A tryptophan in a loop marks the binding site on this target, a DUF4326 domain-containing protein. The site also takes in acidic loop residues and short helical stretches bearing phenylalanine, glycine and isoleucine.

The target sequence is: MPQRIQCTTDGSPIEGVYVGPDSEWACPITFSDVGGQYPSLTIPQIARMIARDFEVLARRGRLAFPNWRFLGGERGPVEFTYPSVERIRSELAGHDLVCWCEPEIACHADVLLELANGGAP

The starting design, a 92-residue minibinder, is: GRRRRRLTRKGRFIKYRIDQYVGIIYNRLEFLLSQSNLSSRERRAFRRALRDLKRFIRALERNEFPKYPRLFKKILRDAFGESSLKYFRFLF

In silico complex, binder last:
């Protein structure tokens, strides 16, 4: 069963597809995008909300955030796009996905695993 | 010495994530300080945390964040509690 694997070094090869920053599969939604709107949330709560918003983004191909306040200024609107579910399945199915996130925190890689390998009981 | 032309991939991720956390910590501390019913002790503690964060931000701007892991740890604990520290093991 494909797994999320934490990348801990720059120099060691890790089998699987890298889905962290600078990759095509990076999550475009940041902690600032969500945590900036909800200053009372904890870190894991923000991460779970990002993952949920990422699932909407990946399934629909598009997600928009309206204007919000952050650091004393107006932010947004911002629109996110992402590769299709068909591409996710064709390129990521059966592969472990590699990112930097600690295992205890929700990550968009969890969503990619479900989308790429979904329908397997 | 320590200066390099480019950050490693790990270093870029660390900076990417710390930049985001600094922003939400700042936002949270400003929100907490805006509460009208803070005790004097709470107000002083949040103001100290904000000063520590501003000091850490200056270190980030100079690419000196690896020198201050204990300061970042303290700031994070002050803003989000002890349980948040486990999400930063990749720094230590």
């Amino acid at each position: 069963m494909p797994q999320r694997i934490q990348c801990t070094t720059d120099g060691s090869p890790i089998e699987g597809v890298y889905v962290g920053p600078d990759s095509e599969w990076a999550c475009p939604i940041t902690f600032s995008d969500v945590g900036g709107q909800y200053p009372s949330l904890t870190i894991p709560q923000i991460a779970r909300m990002i993952a949920r918003d990422f699932e909407v983004l990946a399934r629909r191909g598009r997600l928009a955030f309206p204007n919000w306040r952050f650091l004393g200024g107006e932010r947004g609107p911002v629109e996110f796009t992402y590769p299709s579910v068909e591409r996710i399945r064709s390129e990521l199915a059966g592969h472990d996905l590699v990112c930097w996130c600690e295992p205890e925190i929700a990550c968009h890689a969890d969503v990619l695993l479900e989308l790429a390998n979904g329908g397997a009981p | 010495g320590r200066r390099r032309r480019r950050l490693t991939r790990k270093g870029r991720f660390i900076k990417y994530r710390i930049d985001q956390y600094v922003g939400i910590i700042y936002n949270r501390l400003e929100f907490l300080l805006s509460q009208s019913n803070l005790s004097s002790r709470e107000r002083r503690a949040f103001r100290r945390a904000l000063r520590d964060l501003k000091r850490f931000i200056r270190a980030l701007e100079r690419n000196e964040f690896p020198k201050y892991p204990r300061l970042f740890k303290k700031i994070l604990r002050d803003a989000f509690g002890e349980s948040s520290l486990k999400y930063f093991r990749f720094l230590f």

Every complex described here is a computed structure, and every effect on binding is estimated from those models rather than measured. Each mutant is built on the template, meaning the best design so far.

What happens with Y21T and F90M, when the binder's Y21, in helix 1, rests on target F31, and its F90, in helix 4, holds target E102 through packing and a backbone hydrogen bond? The mutant is a poorer predicted binder. T21 finds no steady partner, M90 turns to target W100, and binder Q20 and R89 lose hydrogen bonds. Either missing ring could be responsible.

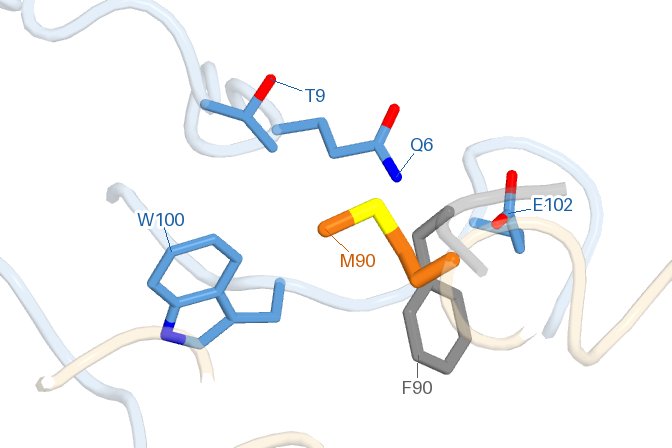
F90M is shown near target Q6, T9, W100 and E102, with the old side chain gray, the new one orange and target residues blue. Throughout, dashed lines are the polar contacts of just the one model drawn; a bond that most other predictions lack is treated as absent in the text.

How do I24L and F90Y fare, given that binder I24 lies against target F31 and G35, and F90 against target E102? They are expected to reduce affinity. L24 also reaches target I46 and Y90 keeps the old contacts, but binder T8 and Q20 lose hydrogen bonds and R17 leaves target F31. Those losses may outweigh the local gain.

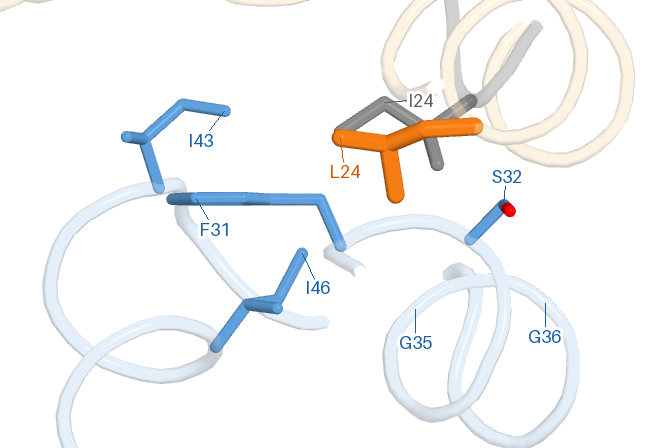
I24L is shown among target F31, G35, I43 and I46.

Binder F13 sits against target P21 and W100, and Y21 against target F31, so what follows from F13D with Y21F? The pair is predicted to be severely damaging, and the binder can no longer be placed reliably. A charge set against proline and tryptophan rings is the likelier cause, though neither substitution is tested alone.

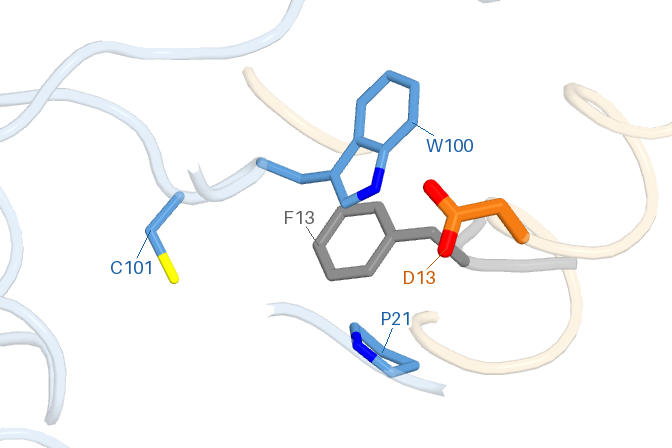
F13D, laid onto the earlier design's pose, is shown beside target P21, W100 and C101.

What if F13P replaces that ring on target P21 and W100, while I24Q replaces the isoleucine on target F31 and G35? Predicted affinity falls sharply, and no dependable arrangement emerges. Proline may disturb helix 1, and glutamine may be too polar for its surroundings.

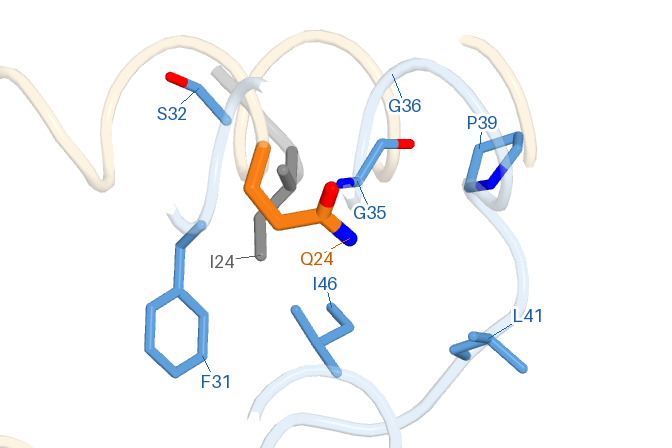
I24Q is shown with target F31, G35, P39, L41 and I46.

What about T8S and R17E, where the binder's loop residue T8 hydrogen bonds to target D10 and its helix 1 residue R17 leans on target F31? This is a far poorer predicted binder, with no trustworthy pose. Reversing a charge near an acidic site is a plausible cause, but the serine may contribute.

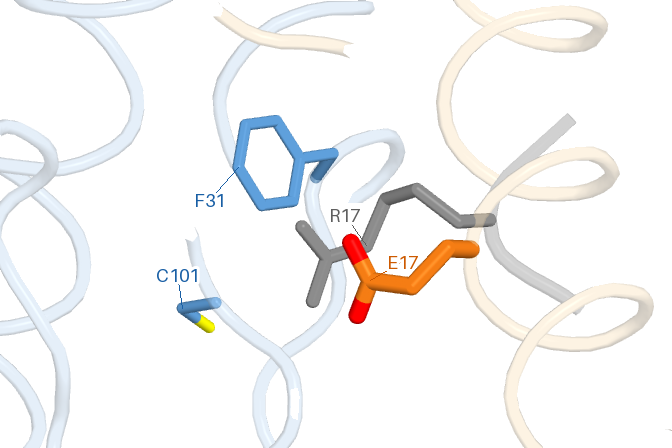
R17E is shown near target F31 and C101.

In helix 1, K10 hydrogen bonds with target T8 and D10 and touches W100, while Y16 covers target P21. What do K10R and Y16A do? They are predicted to be tolerated, without gain, so the template stays. R10 keeps target D10 and W100, and A16 has no steady contact, suggesting that the ring at 16 is dispensable.

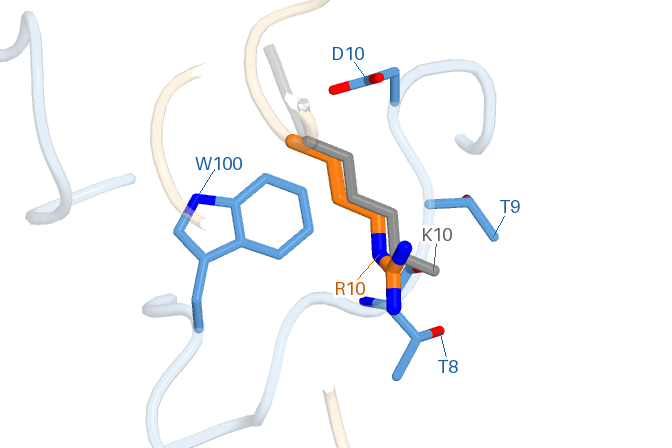
K10R is shown with target T8, T9, D10 and W100.

How does F13L with Y87F turn out, when F13 meets target P21 and W100, and Y87, in helix 4, spans target I43, P44, E104 and I105? The mutant is expected to reduce affinity greatly, and its placement is too uncertain to read contacts. Every mutant lacking F13 has fared badly, hinting that its flat ring matters, but the lost hydroxyl at 87 could matter too.

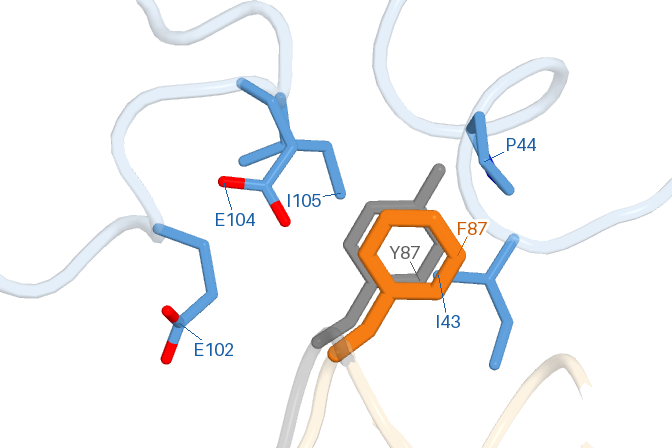
Y87F is shown against target I43, P44, E102, E104 and I105.

What does I24Y do alone, where isoleucine touches target F31 and G35? It is expected to enhance affinity, and this mutant becomes the template. Y24 keeps those partners, adds target P39, I43 and I46, and hydrogen bonds to the backbone of target L41. The binder shifts, gaining hydrogen bonds from its backbone to target S32 while giving up some contacts at its own positions 8 to 10. The ring probably fills a hydrophobic hollow, with the hydroxyl reaching exposed backbone.

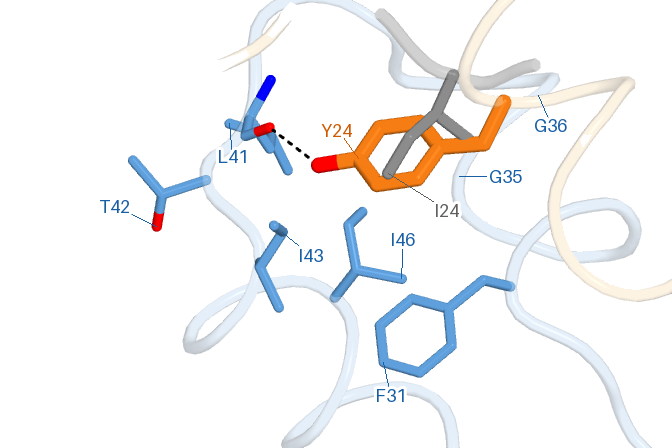
I24Y is shown among target F31, G35, L41, I43 and I46.

Binder Q20 now touches target T30 and pairs its backbone with target F31 and S32, while Y24 lies among target F31, I43 and I46. What comes of Q20H with Y24H? The result is a much poorer predicted binder that lacks a reliable pose. The smaller, more polar histidine probably cannot match tyrosine's reach, although a ring at 20 might also crowd the backbone pairing.

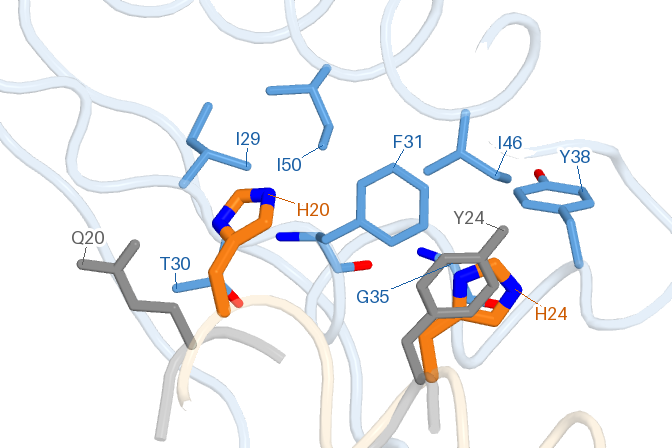
Y24H and Q20H are shown near target T30, F31, G35 and I46.

And if Q20S changes that residue beside target T30, F31 and S32, while F31Y alters the binder's own F31, which lies on target P39 and S40? The pair is predicted to be advantageous and is carried forward. Both positions keep their partners, and binder R89 gains contacts with target E102 and a salt bridge to E104. Bonds made through the backbone need no long side chain, but the local contacts do not explain the gain.

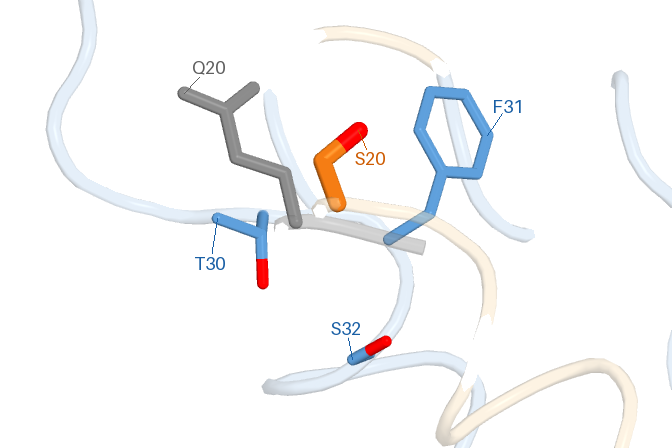
Q20S is shown beside target T30, F31 and S32.

What is the effect of Y87I alone, replacing the ring that lies across target I43, P44, E104 and I105? It is predicted to be highly damaging. I87 retains only target I43 and I105, and binder Y24 loses hydrogen bonds to target S32 and T42. Tyrosine seems to bridge the target's helix and acidic loop, steadying the wider interface in a way isoleucine cannot.

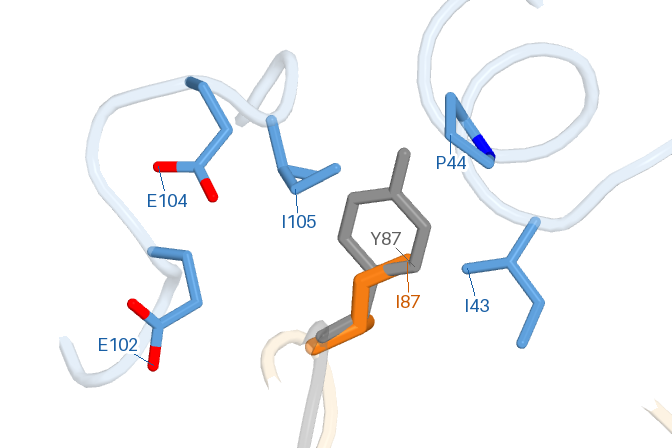
Y87I is shown with target I43, P44, E102, E104 and I105.

Binder Y16 touches target P21 and hydrogen bonds to the backbone of C27, while binder N27 touches target G36 and P39 and bonds to the backbone of G36 and R69. Where do Y16M and N27A lead? They give a better predicted binder, the new template. M16 lies on target P21 and D22, and A27 stays on target G36 and P39, though the hydrogen bonds go and binder Y24 leaves P39. Both new residues favor helices, which may repay those losses.

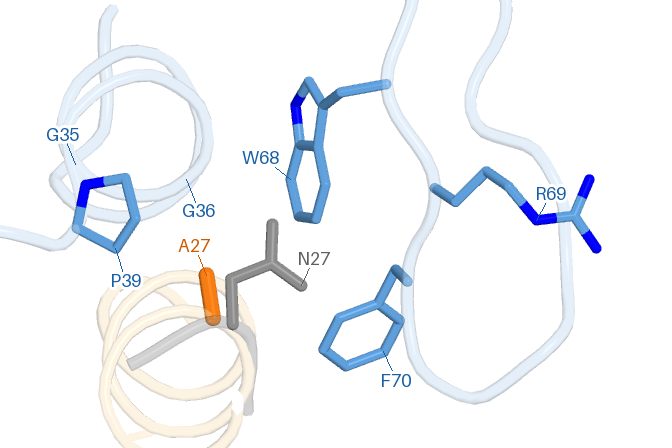
N27A is shown near target G36, P39, R69 and F70.

With binder R17 now against target W100 and Y21 still on target F31, what do R17I and Y21H bring? They are expected to enhance affinity, and both enter the template. I17 settles on target P21, H21 keeps target F31, and binder F90 gains contacts with target W100 and E102. Nonpolar packing on proline may help, but the credit cannot be divided.

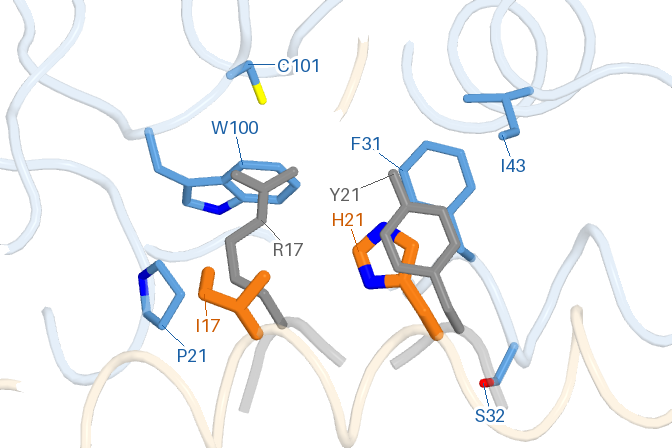
Y21H and R17I are shown with target P21, F31 and W100.

What of K10R and Y26E in helix 1, where K10 now touches target T9 and Y26 rests on target L71 and G72? Predicted affinity is about unchanged, and neither is kept. R10 adds a hydrogen bond to the backbone of target T9, E26 only grazes target F70, and binder F13 picks up target C7 and Y18. Gains and losses may cancel.

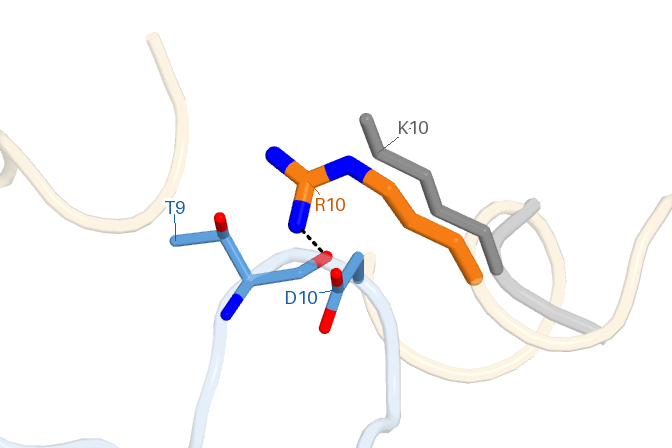
K10R is shown beside target T9 and D10.

How do H21L and I57V compare, when H21 lies on target F31 and I57, in helix 2, just brushes target L71? They are predicted to be tolerated, leaving the template as it is. L21 still meets target F31, and V57 has no lasting contact. Position 21 apparently does not require a ring.

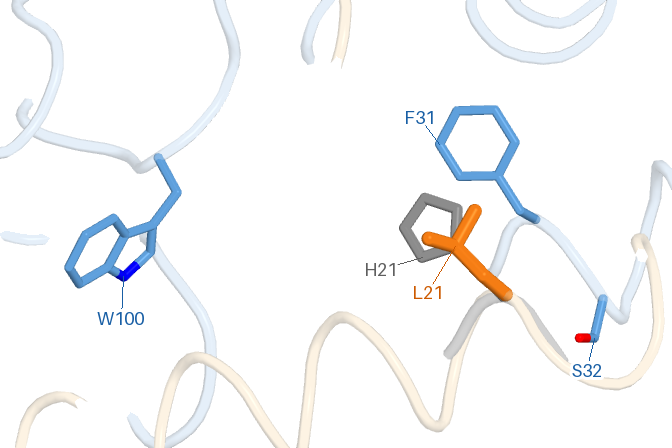
H21L is shown near target F31, S32 and W100.

What does K86Y do in helix 4, where lysine only skims target E102 and E104? It is predicted to be neutral and is not adopted. Y86 lies against both glutamates and hydrogen bonds to E104, but binder Y87 leaves E104, and binder R89 loses its salt bridge there and its hydrogen bond to E102. These neighbors seem to compete for the same loop.

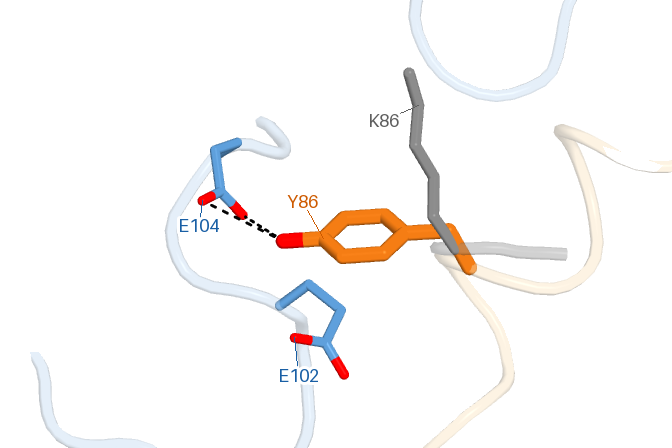
K86Y is shown with target E102 and E104.

The best design overall carries Y16M, R17I, Q20S, Y21H, I24Y, N27A and F31Y. It is a far better predicted binder than the start, with a confidently modelled interface.

Its sequence is: GRRRRRLTRKGRFIKMIIDSHVGYIYARLEYLLSQSNLSSRERRAFRRALRDLKRFIRALERNEFPKYPRLFKKILRDAFGESSLKYFRFLF

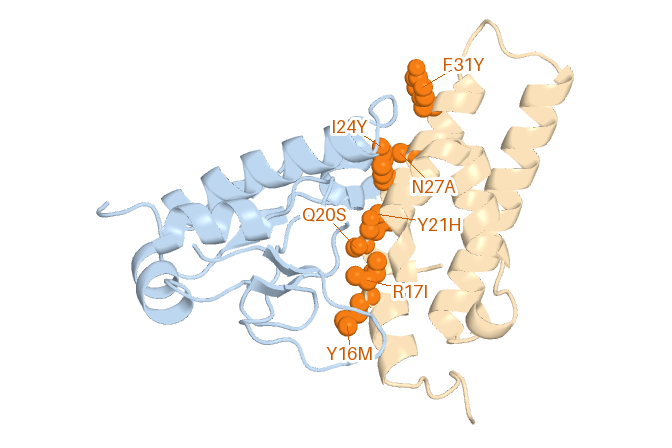
The whole final complex is shown with the target pale blue, the binder pale orange and side chains that differ from the start as orange spheres.

What, then, does this target want? The predictions most clearly favor tyrosine at binder position 24, reaching among target F31, G35, I43 and I46 to bond with backbone, and at 87, spanning target I43, P44, E104 and I105. Single substitutions support both. They also favor keeping binder F13 on target P21 and W100, although that evidence comes from paired changes.

With the same caveat, the models prefer nonpolar residues at binder positions 16 and 17 against target P21, small ones at 20 and 27, a side chain at 21 large enough to reach target F31, and tyrosine at 31 on target P39 and S40. Binder R89 and F90 complete the modelled interface along the acidic loop, where extra bulk at 86 adds nothing. The predictions argue against replacing F13, shrinking either key tyrosine, or putting acidic residues at 13 or 17.